# Design review: a minibinder for Solitalea ADP-ribose pyrophosphatase

The target was ADP-ribose pyrophosphatase from Solitalea.

Target sequence: MKHKIRPSIVLLNNDSVLLMKYIYGGTEVYGLPGGNPEVGESLQQAVVRELKEELGLTIEIDDLLFVAETHRVEKQEVVVHNIFAGKIVAGVPVLNAIHTSALSAEWINVDDLDDKNLYPNIGAEIKILFGFGSSDRTTYLGNINQQWF

Starting binder sequence: QPPQPIDAVIDRNAGSLKEAVRAVIAEMRRHPEESLASVEEARRDRNLSPAARAFIERFGRLLARNIRGYIARNQ

All structures and effects on binding described here were computed, and none was measured.

## M28E

The first variant replaced M28, which sat in the binder's helix 2 against target F132. Predicted affinity was lower, so the starting design remained the incumbent. E28 still met F132, but binder I25 lost contact with that ring, while binder R61 gained a hydrogen bond to the backbone of target Y140. A carboxylate was probably a poor neighbor for the nonpolar ring.

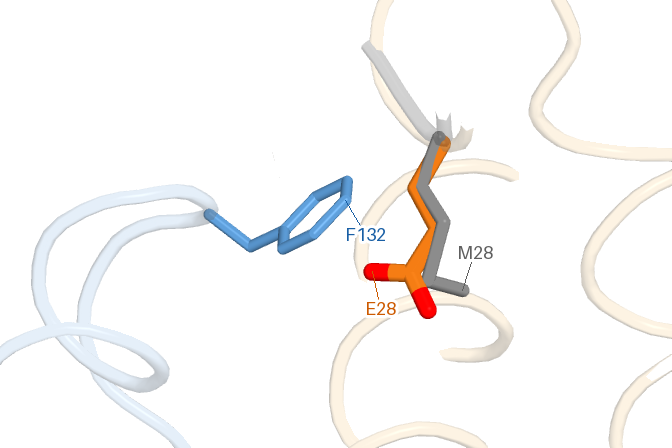
M28E beside target F132, with the old side chain in gray, the new one in orange and the target in blue. Here and below, any dashes link polar atoms that lie close in one sampled model; a bond that most other predictions lack is treated as absent in the text.

## R65L

In helix 4, binder R65 lay against target R137 and hydrogen-bonded to T139 and the backbone of T138. Leucine left predicted affinity about the same and was not kept. L65 only grazed target R137 and T139; elsewhere, binder I25 reached target G131 and binder N66 parted from target L129. The arginine's hydrogen bonds seemed to add little, perhaps because water could satisfy the same groups.

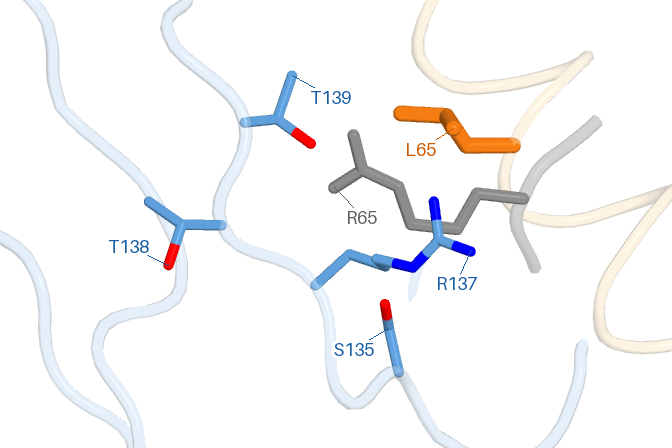
R65L with target S135, R137, T138 and T139.

## K18D and M28W

This variant changed two helix 2 residues: K18, which touched target D114 and formed a salt bridge with D115, and M28, next to target F132. Predicted affinity was far lower, and the incumbent stood. The binder could not be placed reliably on the target. D18 may have been repelled by the target's aspartates, or W28 may have been too bulky, but the effects could not be separated.

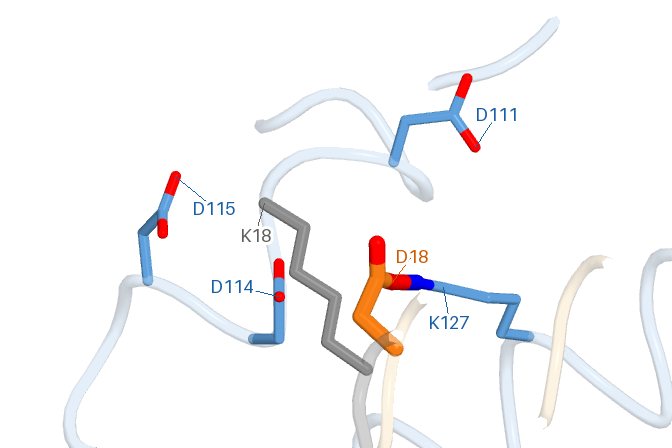
K18D with target D111, D114, D115 and K127.

## N66L

Binder N66, in helix 4, held a polar amide against target L129 and F132. With leucine there, predicted affinity was higher, and the variant became the incumbent. L66 retained those contacts and also reached target I128. A nonpolar side chain of similar size probably suited this hydrophobic patch because it avoided the cost of stripping water from an amide.

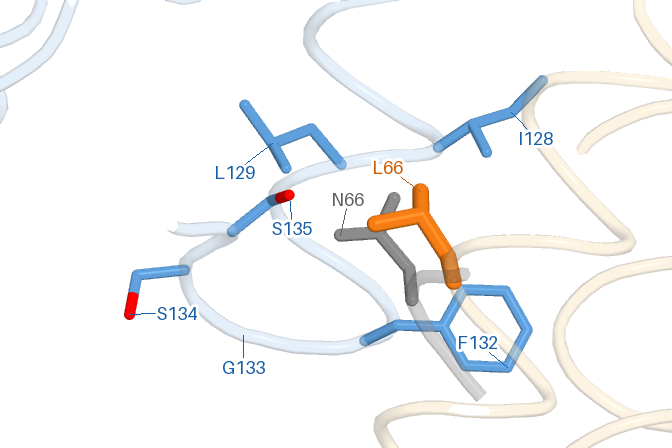
N66L among target I128, L129, F132 and the adjoining loop.

## I25D

Aspartate replaced I25 in helix 2, where it had rested on target K127 and I128. The change gave a much lower predicted affinity and was dropped. No dependable model of the complex emerged. Although aspartate could in principle pair with target K127, the likelier effect was to remove hydrophobic packing and force a charge against target I128.

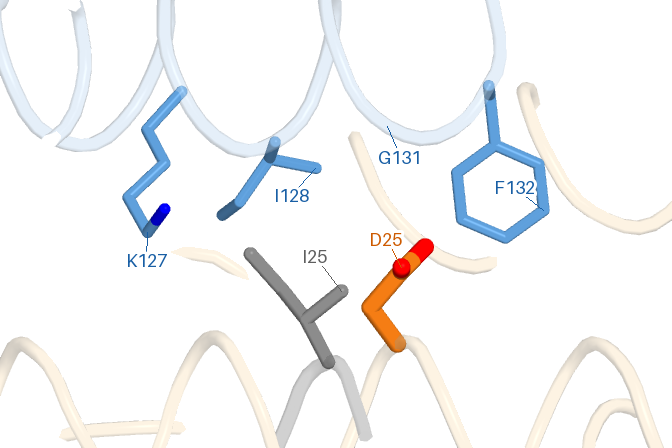
I25D with target K127, I128, G131 and F132.

## R29Y and L66E

Binder R29, in helix 2, hydrogen-bonded to the backbone of target G131, while binder L66 covered target I128, L129 and F132. Changing both made predicted affinity far lower, and neither change was kept.

Y29 preserved the hydrogen bond and leaned on target G131, whereas E66 held target L129 and F132 but lost I128. Binder K18 traded its contact with target D114 for a hydrogen bond to the D111 backbone. A charge on the hydrophobic patch was a plausible cause, though R29Y could have contributed.

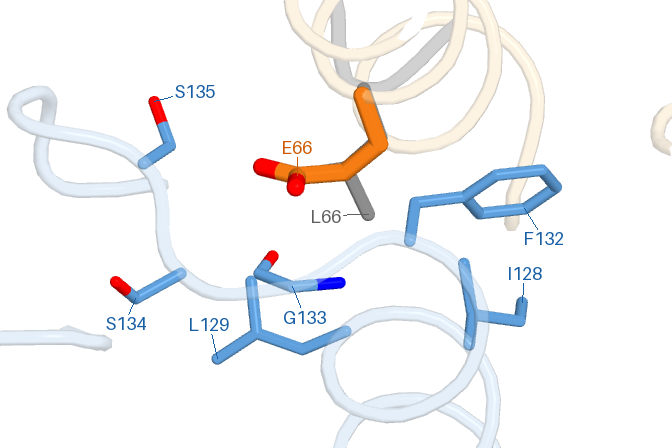
L66E with target I128, L129 and F132 through S135.

## R22K

Binder R22, in helix 2, formed a salt bridge with target D111 but also sat near the positive charge of target K127. Predicted affinity was essentially unchanged with lysine, so the incumbent kept R22. K22 lost the salt bridge and only brushed K127. The lost attraction and reduced repulsion may have cancelled, or neither mattered much.

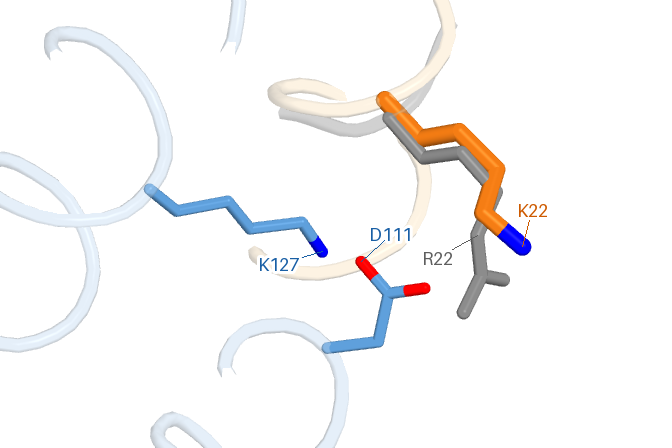
R22K with target D111 and K127.

## F59K

The ring of binder F59, in helix 4, lay across target A124, E125 and I128. Substituting lysine sent predicted affinity far lower, and F59 stayed. K59 touched A124 and formed a salt bridge with E125, but gave up I128. Nearby, binder V21 shifted from target I128 to A124, binder I67 lost target F132, and binder R65 gained target S135. The new ion pair apparently could not replace a broad nonpolar face on the target helix.

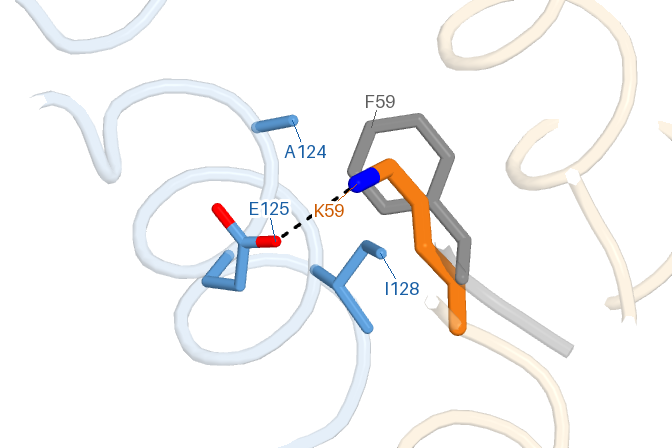
F59K with target A124, E125 and I128.

## K18N

Here K18 was changed alone, from a position touching target D114 and salt-bridged to D115. Predicted affinity came out lower, leaving the incumbent in place. N18 still contacted D114, but the salt bridge was gone. This suggested that the acidic patch preferred a long, positive side chain to a short, neutral one.

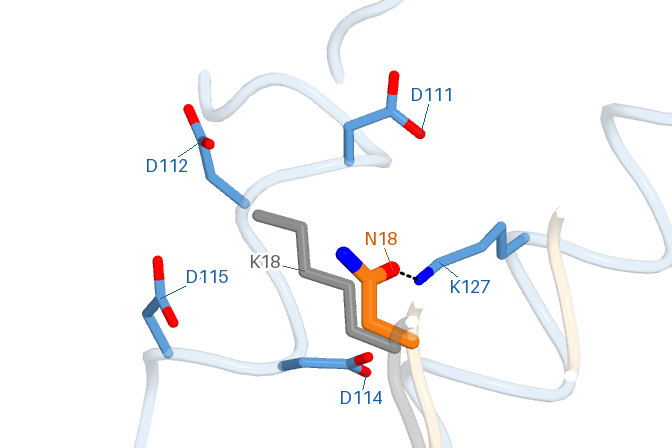
K18N with target D111, D112, D114, D115 and K127.

## R65H

In the incumbent, R65 rested on target R137 and T139, with hydrogen bonds to T139 and the T138 backbone. Histidine made no appreciable difference to predicted affinity and was not adopted. H65 retained only the contact with R137. As with leucine earlier, the hydrogen bonds to this target loop appeared dispensable.

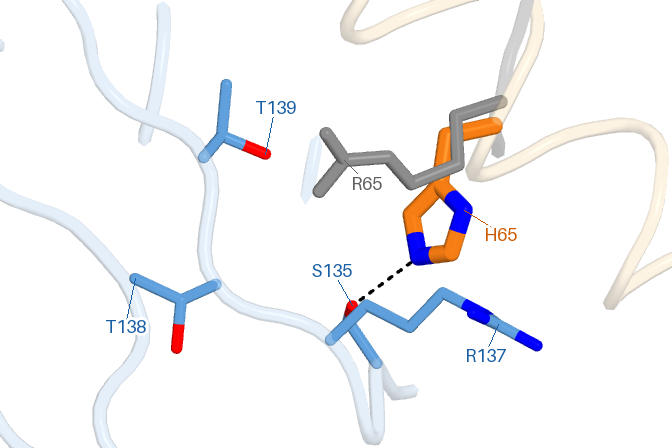
R65H with target S135, R137, T138 and T139.

## L66K and R73L

Both changes fell in helix 4, where L66 contacted target I128, L129 and F132, and binder R73 hydrogen-bonded to the backbone of F132. The pair had a much lower predicted affinity and was set aside. K66 touched target L129, F132 and S135 but not I128, and L73 found no consistent partner. Either the charge on the hydrophobic patch or the missing hydrogen bond could have accounted for the loss.

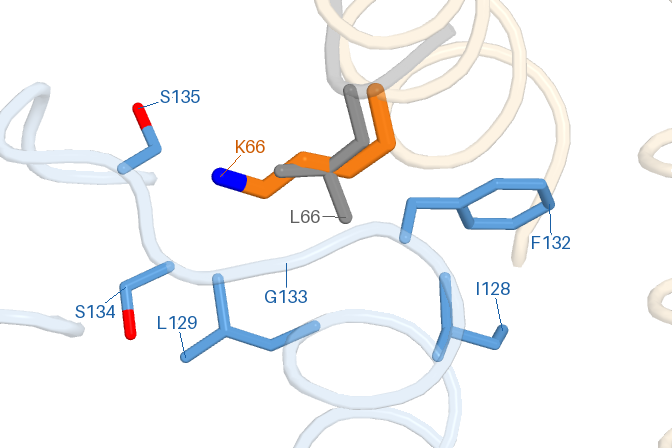
L66K with target I128, L129 and F132 through S135.

## R65L and Y70W

This variant combined R65L with Y70W, also in helix 4. Binder R65 had engaged target R137, T138 and T139, and binder Y70 had lain against target F132. Predicted affinity was higher, and both changes joined N66L in the incumbent.

L65 settled against target S135 and R137, while W70 stayed on F132. The larger indole may have covered that ring more fully. R65L had been neutral alone, which pointed toward Y70W, but that comparison preceded N66L and Y70W was never tried separately.

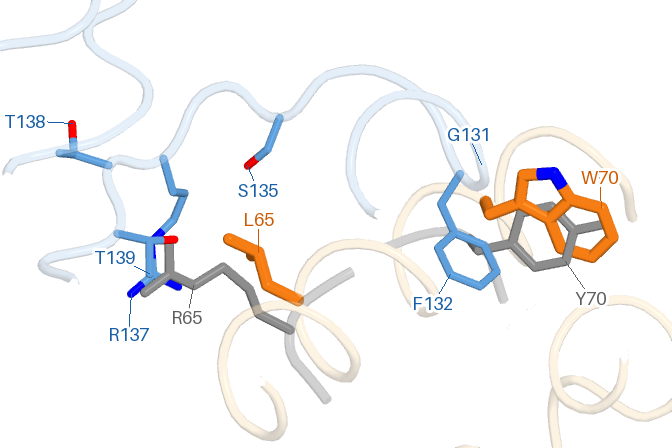
R65L and Y70W with target G131, F132, S135 and R137 through T139.

## M28G

Glycine removed the side chain of binder M28, which still touched target F132. The result was a higher predicted affinity, and M28G was carried forward. G28 made only marginal contact with F132, so the contacts did not explain the gain. Methionine may have crowded the ring's other partners, a problem that the fairly long, charged glutamate tried earlier would not necessarily have relieved.

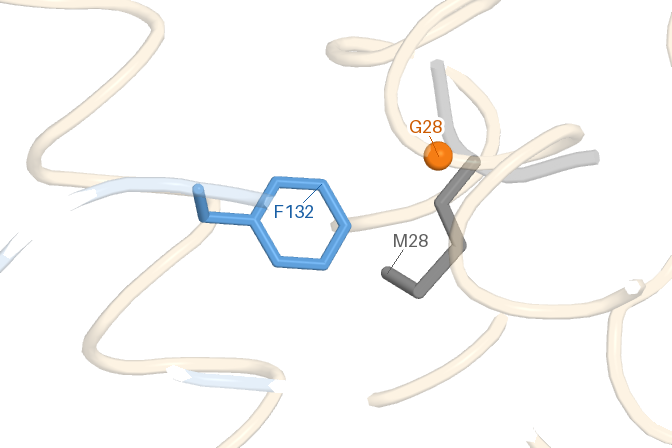
M28G beside target F132.

## I67V

Binder I67, another helix 4 neighbor of target F132, was shortened to valine. Predicted affinity held about level, and the incumbent retained isoleucine. V67 still reached F132, so the extra carbon was probably unnecessary for this contact.

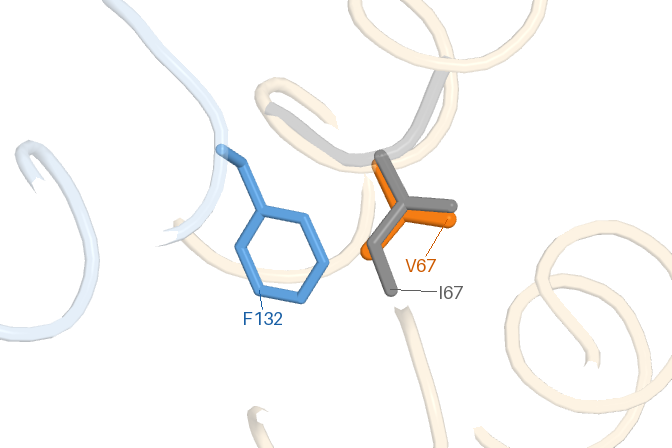
I67V beside target F132.

## K18Y

Tyrosine replaced K18, which in this incumbent touched target D114 but no longer showed the salt bridge to D115. Predicted affinity was far lower, and lysine was retained. Y18 left D114 and only skimmed target A124; binder V21 gained target I128, and binder L65 lost target S135. These scattered differences suggested that the binder had shifted. Lysine's charge may have helped to orient it toward the acidic patch even without a direct ion pair.

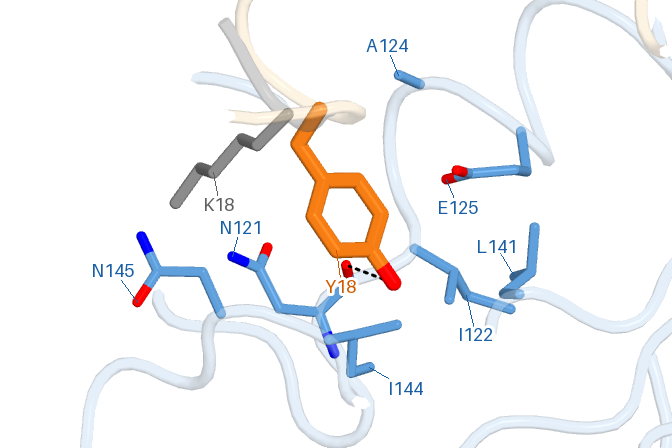
K18Y, with the old binder laid onto the new pose, near target N121, I122, A124, E125, L141, I144 and N145.

## L66Q

Binder L66, seated on target I128, L129 and F132, was changed to glutamine. This alone made predicted affinity much lower, so leucine stayed. Q66 kept L129 and F132 and hydrogen-bonded to target S135, but lost I128. Binder K18 also lost target D114, and binder L65 lost S135. Like asparagine, glutamate and lysine at this position, glutamine missed I128, supporting the inference that nonpolar packing mattered more here than an added hydrogen bond.

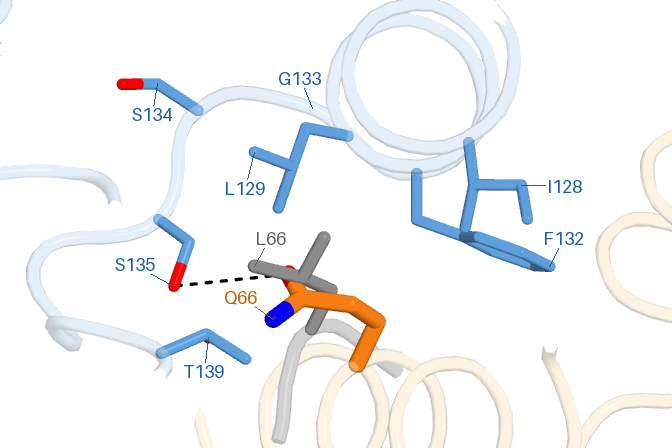
L66Q with target I128, L129, F132 through S135, and T139.

## L62R and L66I

Binder L62, in helix 4, nestled among target F66, E125, I128 and T139, a turn away from binder L66 on target I128, L129 and F132. With both leucines replaced, predicted affinity was far lower, and the incumbent was unchanged. The binder's placement was too uncertain to assign contacts. Arginine may have brought charge into a largely nonpolar site, and the beta-branched isoleucine may have fitted poorly, but neither was tested alone.

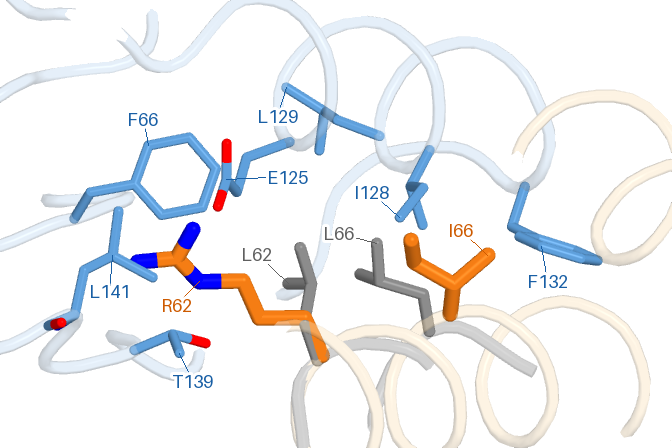
L62R and L66I, with the variant laid onto the earlier design's pose, near target F66, E125, I128, L129, F132, T139 and L141.

## F59D and L65V

Binder F59 spanned target A124, E125 and I128, while binder L65 touched target S135 and R137. Replacing them together gave a much lower predicted affinity, and both changes were discarded. No trustworthy bound arrangement was found. Losing the ring and placing an acid beside target E125 seemed the likelier cause, given the cost of F59K, although valine's weaker preference for helices could have played a part.

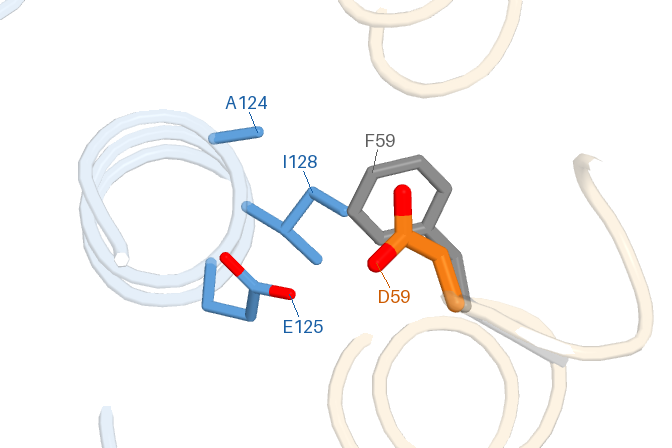
F59D, with the variant laid onto the earlier design's pose, near target A124, E125 and I128.

## The resulting design: M28G, R65L, N66L and Y70W

The best design carried M28G, R65L, N66L and Y70W. Its predicted affinity was far higher than that of the starting binder, and its interface was modelled with confidence.

Final binder sequence: QPPQPIDAVIDRNAGSLKEAVRAVIAEGRRHPEESLASVEEARRDRNLSPAARAFIERFGRLLALLIRGWIARNQ

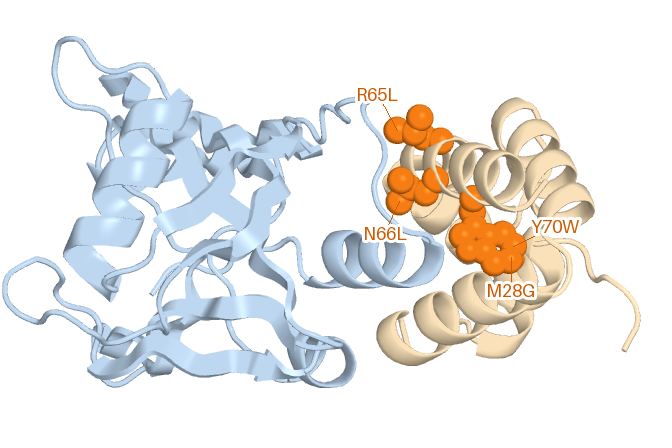
The whole final complex, with the target in pale blue, the binder in pale orange and the side chains that differ from the start as orange spheres.

## What the predictions favored

The predictions favored a nonpolar binder face, built from helices 2 and 4, over target I128, L129 and F132. The clearest preferences on the binder were for isoleucine at 25, phenylalanine at 59 and leucine at 66, all touching target I128. Binder L62 belonged to the same cluster, though its evidence came from a paired change. Every variant that put a charge at one of these positions had far lower predicted affinity, and even neutral amides were disfavored at 66.

Around target F132, the favored binder combination was tryptophan at 70 (introduced with R65L), isoleucine or valine at 67, and glycine at 28, where glutamate was best avoided. At the edge of the interface, lysine was preferred at binder position 18, facing target D114 and D115, over both asparagine and tyrosine. Binder positions 22 and 65 tolerated the single changes tried.

The final model also retained a salt bridge from binder R58 to target E125, hydrogen bonds from binder R29 and R73 to the target backbone, and nonpolar contacts from binder V21 and L63, but none of these residues was tested alone. Overall, the predictions favored keeping the center hydrophobic and position 18 positive, and avoiding any trade of packing against target I128 for a new salt bridge or hydrogen bond.